Interviewer: How can a small protein grip a site that mixes exposed nonpolar side chains with lysines, arginines and the backbone of a strand? The target is a HigA2-like helix-turn-helix domain-containing protein from Oceanospirillaceae.

Target sequence: MHFTSEPEDPGHAQYKVFSPMDLTAKAKLSVRWMKAISFAAAIRQQELSVQTMEILSVVTRLGSGTIGELVSNFSNIQVDILIGLIVRISAASTIRLDLTDNSISYSTRWEKYEPKTKVE

Starting 72-residue minibinder: QRRRRARVTSILPAPFPPGYSGTEPPNFLAYDEDTGEYEILSSLEILEDYGDELLEDYRKYKKKDPDDNFFN

Co-folded model of the target and the binder:
Amino acid sequence: MHFTSEPEDPGHAQYKVFSPMDLTAKAKLSVRWMKAISFAAAIRQQELSVQTMEILSVVTRLGSGTIGELVSNFSNIQVDILIGLIVRISAASTIRLDLTDNSISYSTRWEKYEPKTKVE
Amino acid sequence: QRRRRARVTSILPAPFPPGYSGTEPPNFLAYDEDTGEYEILSSLEILEDYGDELLEDYRKYKKKDPDDNFFN
């Protein structure tokens, strides 16, 4: 029996760098992102290029908004697919999703990522 | 999409980089069972190479919160 070789749990001990509340908040944020990324992972075998282009078109037109607003633009695409694509687009750094305070929901805000690169 | 050189069995939270605001997908720790070591991977690397592992680990979190359905 080799349970002593378990992966270390860095949040198990109370280190001087983090308070208990700070440590809990960071763990929650990571789990929120794991939940979000799982939607993209569920559809990772599907290319869905047409749907992706359609979502990006709405993202460009709106500039920012909520996931609910994005989803409302697509009555004929399954919501699971839409959410997965939105998260996939975020993983590619085309949009940002704000999970700072809450789990992913229709109220989650997004914004188009615009790097501050200027080309003449 | 599976990496041939590593047998990853767990995806865990990783330390946040300086200035991380929570609006971008974070990095994760990937435990490699063959080497006994952790590797820091981006969310994109996870999606490209470790999607099955992420889904399996997320199912464990979902079981701990049975009210956490699609968006609830």
């Amino acid at each position: 029996m080799h349970f002593t070789s378990e992966p270390e749990d860095p949040g198990h001990a109370q280190y001087k760098v983090f308070s208990p509340m700070d440590l809990t908040a960071k763990a929650k944020l990571s789990v929120r992102w794991m939940k979000a990324i799982s939607f993209a992972a569920a559809i990772r075998q599907q290319e869905l290029s047409v749907q992706t282009m359609e979502i990006l078109s709405v993202v460009t037109r709106l500039g920012s908004g909520t996931i609910g607003e994005l989803v409302s633009n697509f009555s004929n695409i399954q919501v699971d697919i839409l959410i997965g694509l939105i998260v996939r687009i975020s993983a590619a750094s085309t949009i940002r999703l704000d999970l700072t305070d809450n789990s992913i929901s229709y109220s989650t805000r997004w914004e188009k990522y615009e790097p501050k690169t200027k080309v003449e | 999409q599976r990496r041939r050189r590593a047998r990853v069995t767990s995806i865990l939270p990783a330390p946040f980089p300086p200035g991380y605001s929570g609006t971008e997908p974070p990095n994760f720790l990937a435990y490699d069972e063959d080497t006994g070591e952790y590797e820091i991977l981006s969310s994109l690397e996870i999606l490209e190479d470790y999607g099955d592992e992420l889904l399996e680990d997320y199912r464990k979190y979902k079981k701990k919160d049975p009210d956490d359905n699609f968006f609830n």

Designer: It has to cover the greasy surface while giving polar groups partners. All structures and binding outcomes here are model predictions, not assay measurements.

Interviewer: What does the binder's first step, Phe16→Asp + Phe70→Trp, do?

Designer: Predicted affinity holds level, so the starting design remains the working design. In the binder's loops, Asp16 keeps target Lys26 but loses Leu29, while Trp70 keeps target Phe39 and Ile83 but loses Val79. The pose shifts, and new contacts elsewhere may compensate.

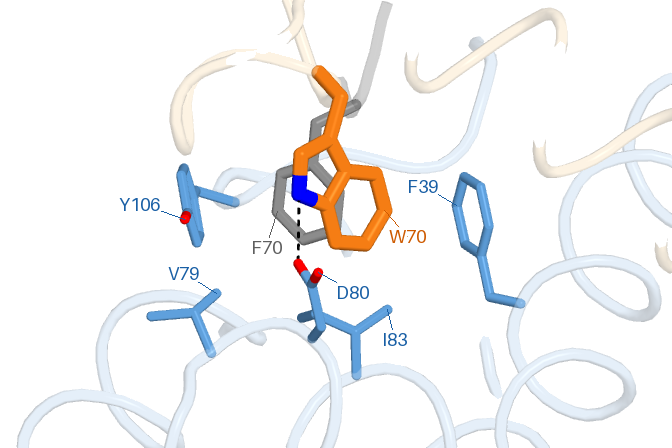
Phe70→Trp near target Phe39, Val79 and Ile83, with the old side chain gray, the new orange and target residues blue. Only one of the repeated predictions is pictured each time, with dashes for its possible hydrogen bonds; the discussion ignores those that don't recur across predictions.

Interviewer: And Tyr58→Leu + Asn69→Tyr?

Designer: The predicted effect is neutral, and neither stays. On the binder's helix, Leu58 trades target Lys35 for Met34 and retains Ser38. In the loop, Tyr69 hydrogen-bonds to that lysine through its backbone, which requires no aromatic ring.

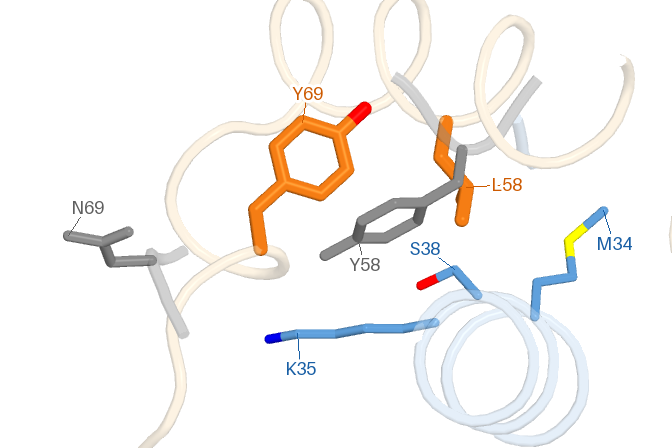
Tyr58→Leu + Asn69→Tyr beside target Met34, Lys35 and Ser38.

Interviewer: What about Tyr38→Leu + Phe70→Tyr?

Designer: No real change in binding is computed, so we keep neither. Binder position 38, on a strand, has no lasting target contact either way. Tyr70 retains only target Phe39, so the phenylalanine's other contacts look dispensable.

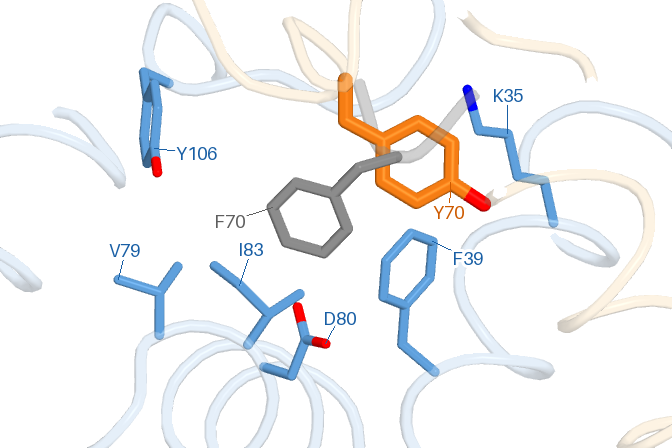
Phe70→Tyr with target Phe39, Val79 and Ile83.

Interviewer: Leu44→His + Phe71→His?

Designer: That is predicted to diminish binding sharply, and is dropped. Binder Leu44 grazes target Ala91 from the helix, and Phe71 lies against target Ile83, Ser105 and Tyr106. Polar histidines may suit these surroundings poorly, but the variant has no reliable placement to show which matters.

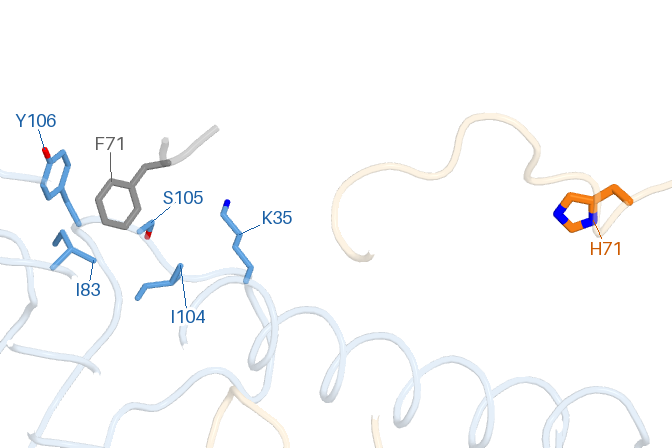
Phe71→His, overlaid on the earlier pose, near target Ile83, Ser105 and Tyr106.

Interviewer: At the binder's ends, what comes of Gln1→Tyr + Asn72→Gln?

Designer: Predicted affinity hardly moves, and the working design stands. Neither end holds the target steadily, before or after.

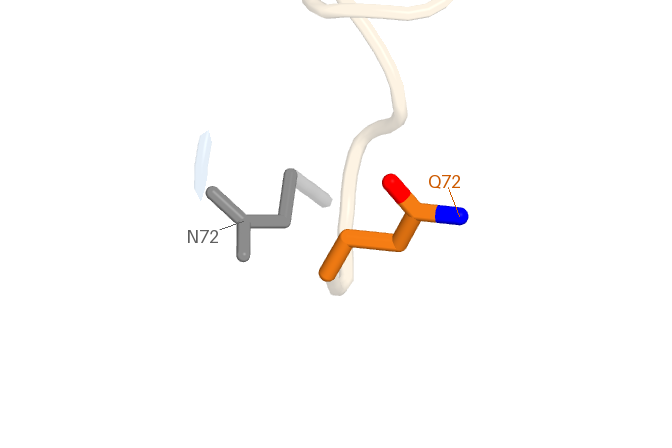
Asn72→Gln, with the old binder overlaid on the new pose and no target residue close enough to draw.

Interviewer: And Gln1→Asn + Tyr20→Phe?

Designer: We expect an equivalent binder, so neither carries forward. Position 1 remains unengaged, and either ring at loop position 20 rests on target Leu29, suggesting the hydroxyl adds little here.

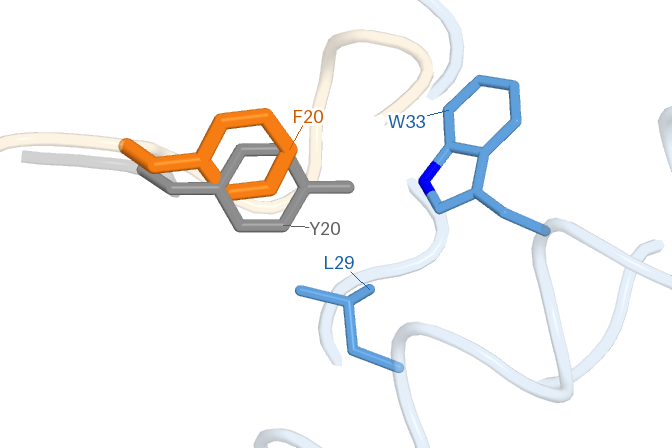
Tyr20→Phe beside target Leu29 and Trp33.

Interviewer: How does Gly51→Ser + Leu54→Phe fare on the binder's helix?

Designer: It is predicted to boost binding greatly, and becomes the working design. Ser51 settles against target Ala41 and Arg44, which glycine only brushes. Phe54 meets the same target Met34, Ile37 and Ser38 as leucine, perhaps covering them more fully, while binder Phe28 loses its contacts. This step cannot divide the credit.

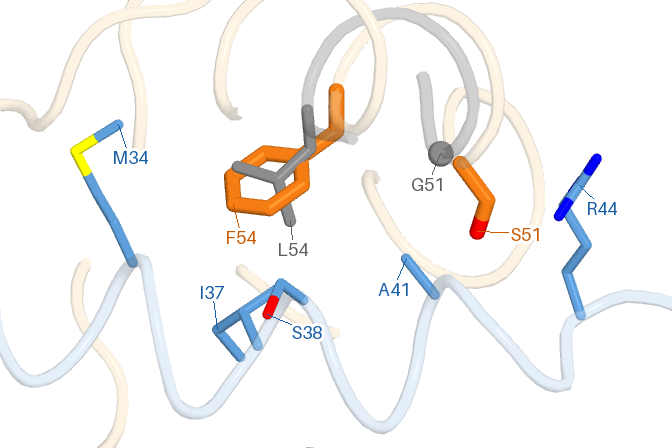
Gly51→Ser + Leu54→Phe with target Met34, Ile37, Ser38, Ala41 and Arg44.

Interviewer: From there, Phe16→Trp + Ser43→Ala?

Designer: Predicted affinity rises, and both are adopted. Trp16 keeps phenylalanine's contacts with target Lys26, Leu29 and Ser30, reaches Trp33, and adds hydrogen bonds to Ser30 and the Lys26 backbone. Indole offers a broader face and an NH donor, making it the likelier contributor, since helix position 43 stays marginal to the interface.

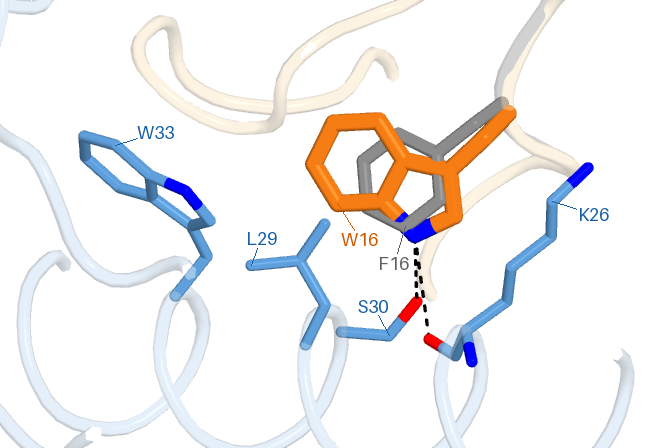
Phe16→Trp among target Lys26, Leu29, Ser30 and Trp33.

Interviewer: What happens with Glu24→Asp + Leu47→Phe?

Designer: The pair is computed to be strongly unfavorable and is discarded. Asp24 preserves the binder loop's salt bridge to target Arg96. On the helix, Leu47 nestles against target Ile37, Ala40 and Ala41, whereas Phe47 leaves Ile37 and reaches Arg88 and Ala91. The ring may fit poorly despite touching more residues.

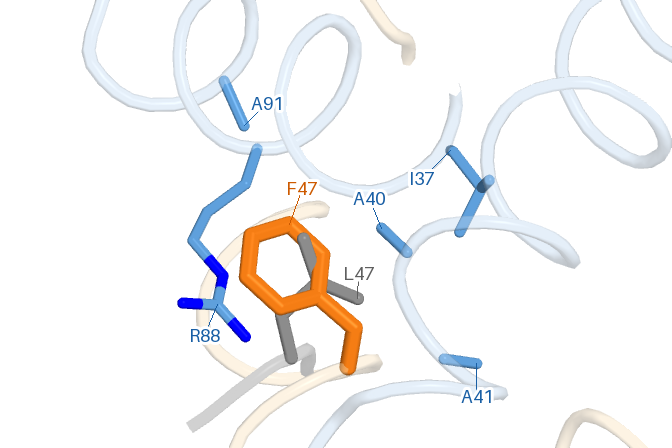
Leu47→Phe with target Ile37, Ala40, Ala41, Arg88 and Ala91.

Interviewer: And Leu47→Tyr + Phe70→Lys?

Designer: We expect a much weaker binder, so both go. Tyr47 makes the same exchange as phenylalanine, and the pose moves. Lys70 gives up the ring's contact with target Tyr106 and sits near the like-charged target Lys35, so either substitution could be costly.

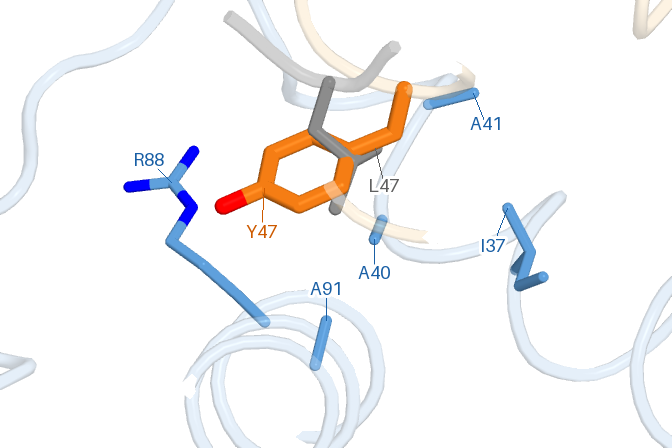
Leu47→Tyr with target Ile37, Ala40, Ala41, Arg88 and Ala91.

Interviewer: What of Gly22→Pro + Ser51→Gly?

Designer: The predicted effect is positive, giving a new working design. Pro22 keeps the backbone hydrogen bond to target Trp33, adds contact with target Leu29 and Thr100, and may stiffen the loop. Restoring Gly51 loosens contact with target Ala41 and Arg44, which hints that Phe54 supplies most of the earlier gain.

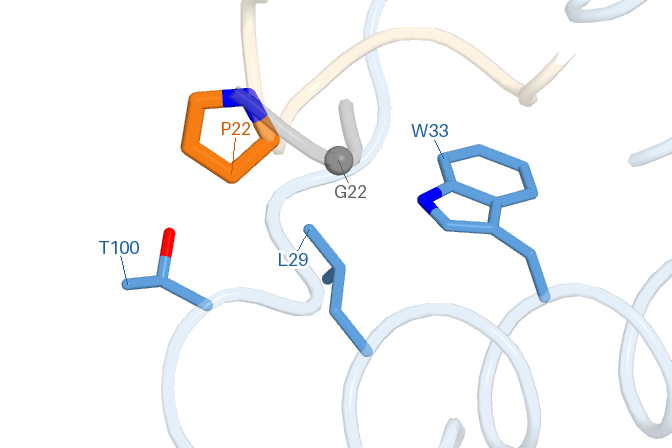
Gly22→Pro beside target Leu29, Trp33 and Thr100.

Interviewer: Next, Glu24→Trp + Leu47→Gly?

Designer: Predicted affinity falls, and we keep neither. Trp24 spreads over target Ser93, Ile95, Arg96 and Tyr113, but forfeits the Arg96 salt bridge and the backbone bond to Trp33. Gly47 has no side chain to fill leucine's place. The binder shifts, and its Trp16 loses both hydrogen bonds.

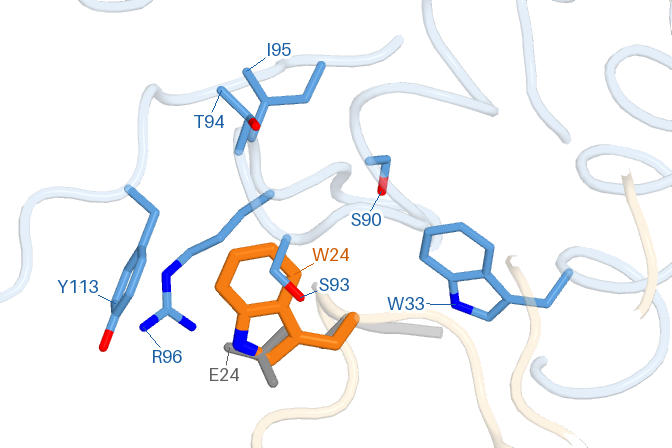
Glu24→Trp near target Trp33, Ser93, Ile95, Arg96 and Tyr113.

Interviewer: How about Pro13→Gln + Leu47→Ile?

Designer: Their predicted effect is strongly negative, so they are left behind. Pro13, on a binder strand, touches target Ser30 and Met34, but glutamine holds neither. Ile47, branched nearer the backbone, keeps target Ile37 and Ala40 but misses Ala41. Again the pose moves and binder Trp16 loses its hydrogen bonds.

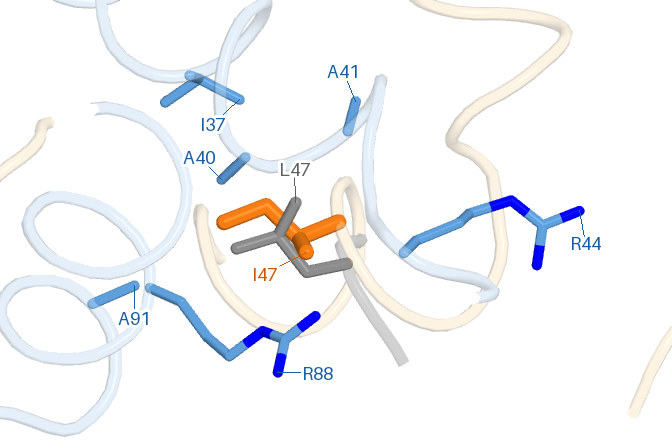
Leu47→Ile with target Ile37, Ala40 and Ala41.

Interviewer: And Asp52→Tyr + Tyr58→Ser?

Designer: This is predicted to diminish binding severely, and is rejected. The binder's helix gives up a salt bridge to target Arg44 and a ring lying across target Met34, Lys35 and Ser38. Either loss could matter, but the model finds no trustworthy arrangement to inspect.

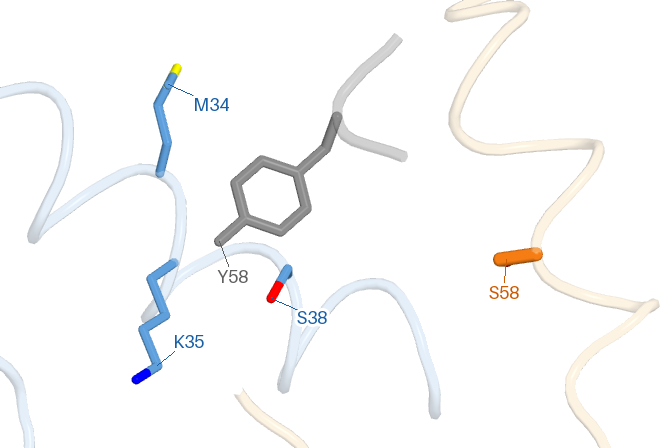
Tyr58→Ser, overlaid on the earlier pose, beside target Met34, Lys35 and Ser38.

Interviewer: What does Glu24→Asp + Phe70→Pro do?

Designer: It is computed to be about neutral, leaving the working design unchanged. The shorter Asp24 only skims target Trp33 and Arg96, and Pro70 exchanges target Ile83 and Tyr106 for Ser105. The contacts don't explain this tolerance, but it points to Phe47 as the likelier liability in the earlier Asp24 pairing.

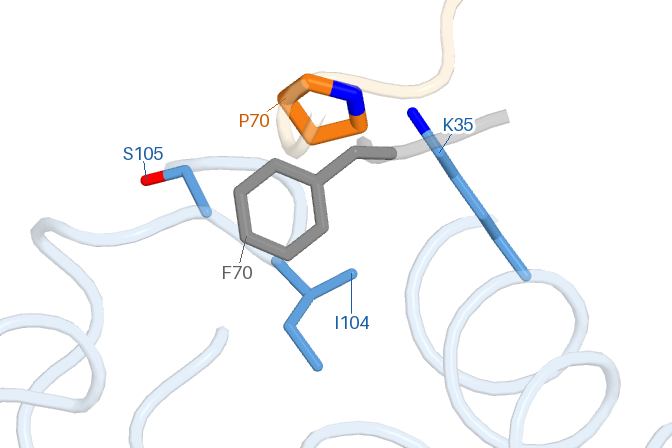
Phe70→Pro, with the old binder overlaid on the new pose, near target Lys35, Ile104 and Ser105.

Interviewer: And Pro25→Trp + Phe71→Leu?

Designer: Predicted affinity falls steeply, so neither is retained. Pro25 touches only target Trp33, while Trp25 adds Ile37, Val87, Ala91 and a hydrogen bond to Ser90. Leu71 sits closer against target Tyr106 than phenylalanine does. Yet the pose shifts, breaking the backbone bonds from binder Thr23 to target Leu97 and binder Glu24 to target Trp33. The bulky indole plausibly displaces the loop.

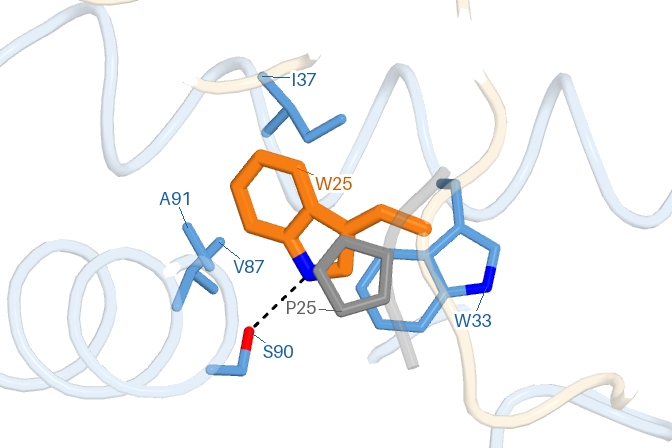
Pro25→Trp among target Trp33, Ile37, Val87, Ser90 and Ala91.

Interviewer: Which design comes out best overall?

Designer: The one carrying Phe16→Trp + Gly22→Pro + Ser43→Ala + Leu54→Phe. It is expected to be a much stronger binder than the start, with a confidently modelled interface.

Final sequence: QRRRRARVTSILPAPWPPGYSPTEPPNFLAYDEDTGEYEILSALEILEDYGDEFLEDYRKYKKKDPDDNFFN

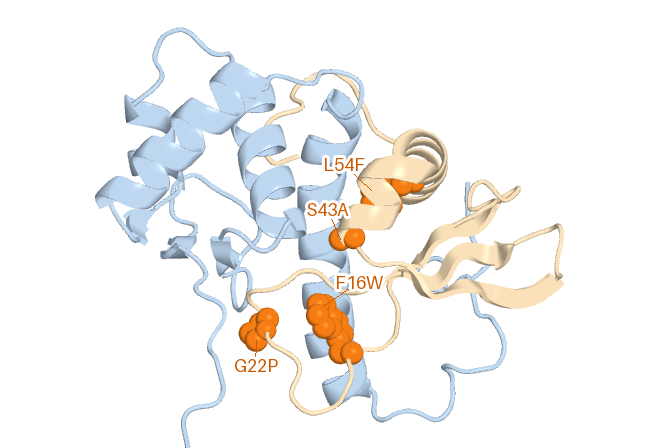
The whole final complex, with the target pale blue, the binder pale orange and side chains that differ from the start as orange spheres.

Interviewer: So what does this target want from a binder?

Designer: The predictions favor a loop wrapped around target Leu29 and Trp33, with a hydrogen-bonding aromatic at binder position 16, a ring at 20, and compact prolines at 22, 25 and nearby 13. Binder Thr23 pairs its backbone with target Leu97. Along the target's Met34 to Ala41 face, they favor phenylalanine at binder position 54, leucine at 47 and a sizeable hydrophobic side chain at 58. Acids at binder positions 24 and 52 face target Arg96 and Arg44, while position 70 accepts several uncharged residues.

They disfavor rings, glycine or isoleucine at binder position 47, bulk at 25, histidines at 44 and 71 together, and removing Asp52 and Tyr58 together. Because substitutions come in pairs, these individual preferences are inferences. Above all, they suggest avoiding extra contacts that come at the price of the loop's hydrogen bonds.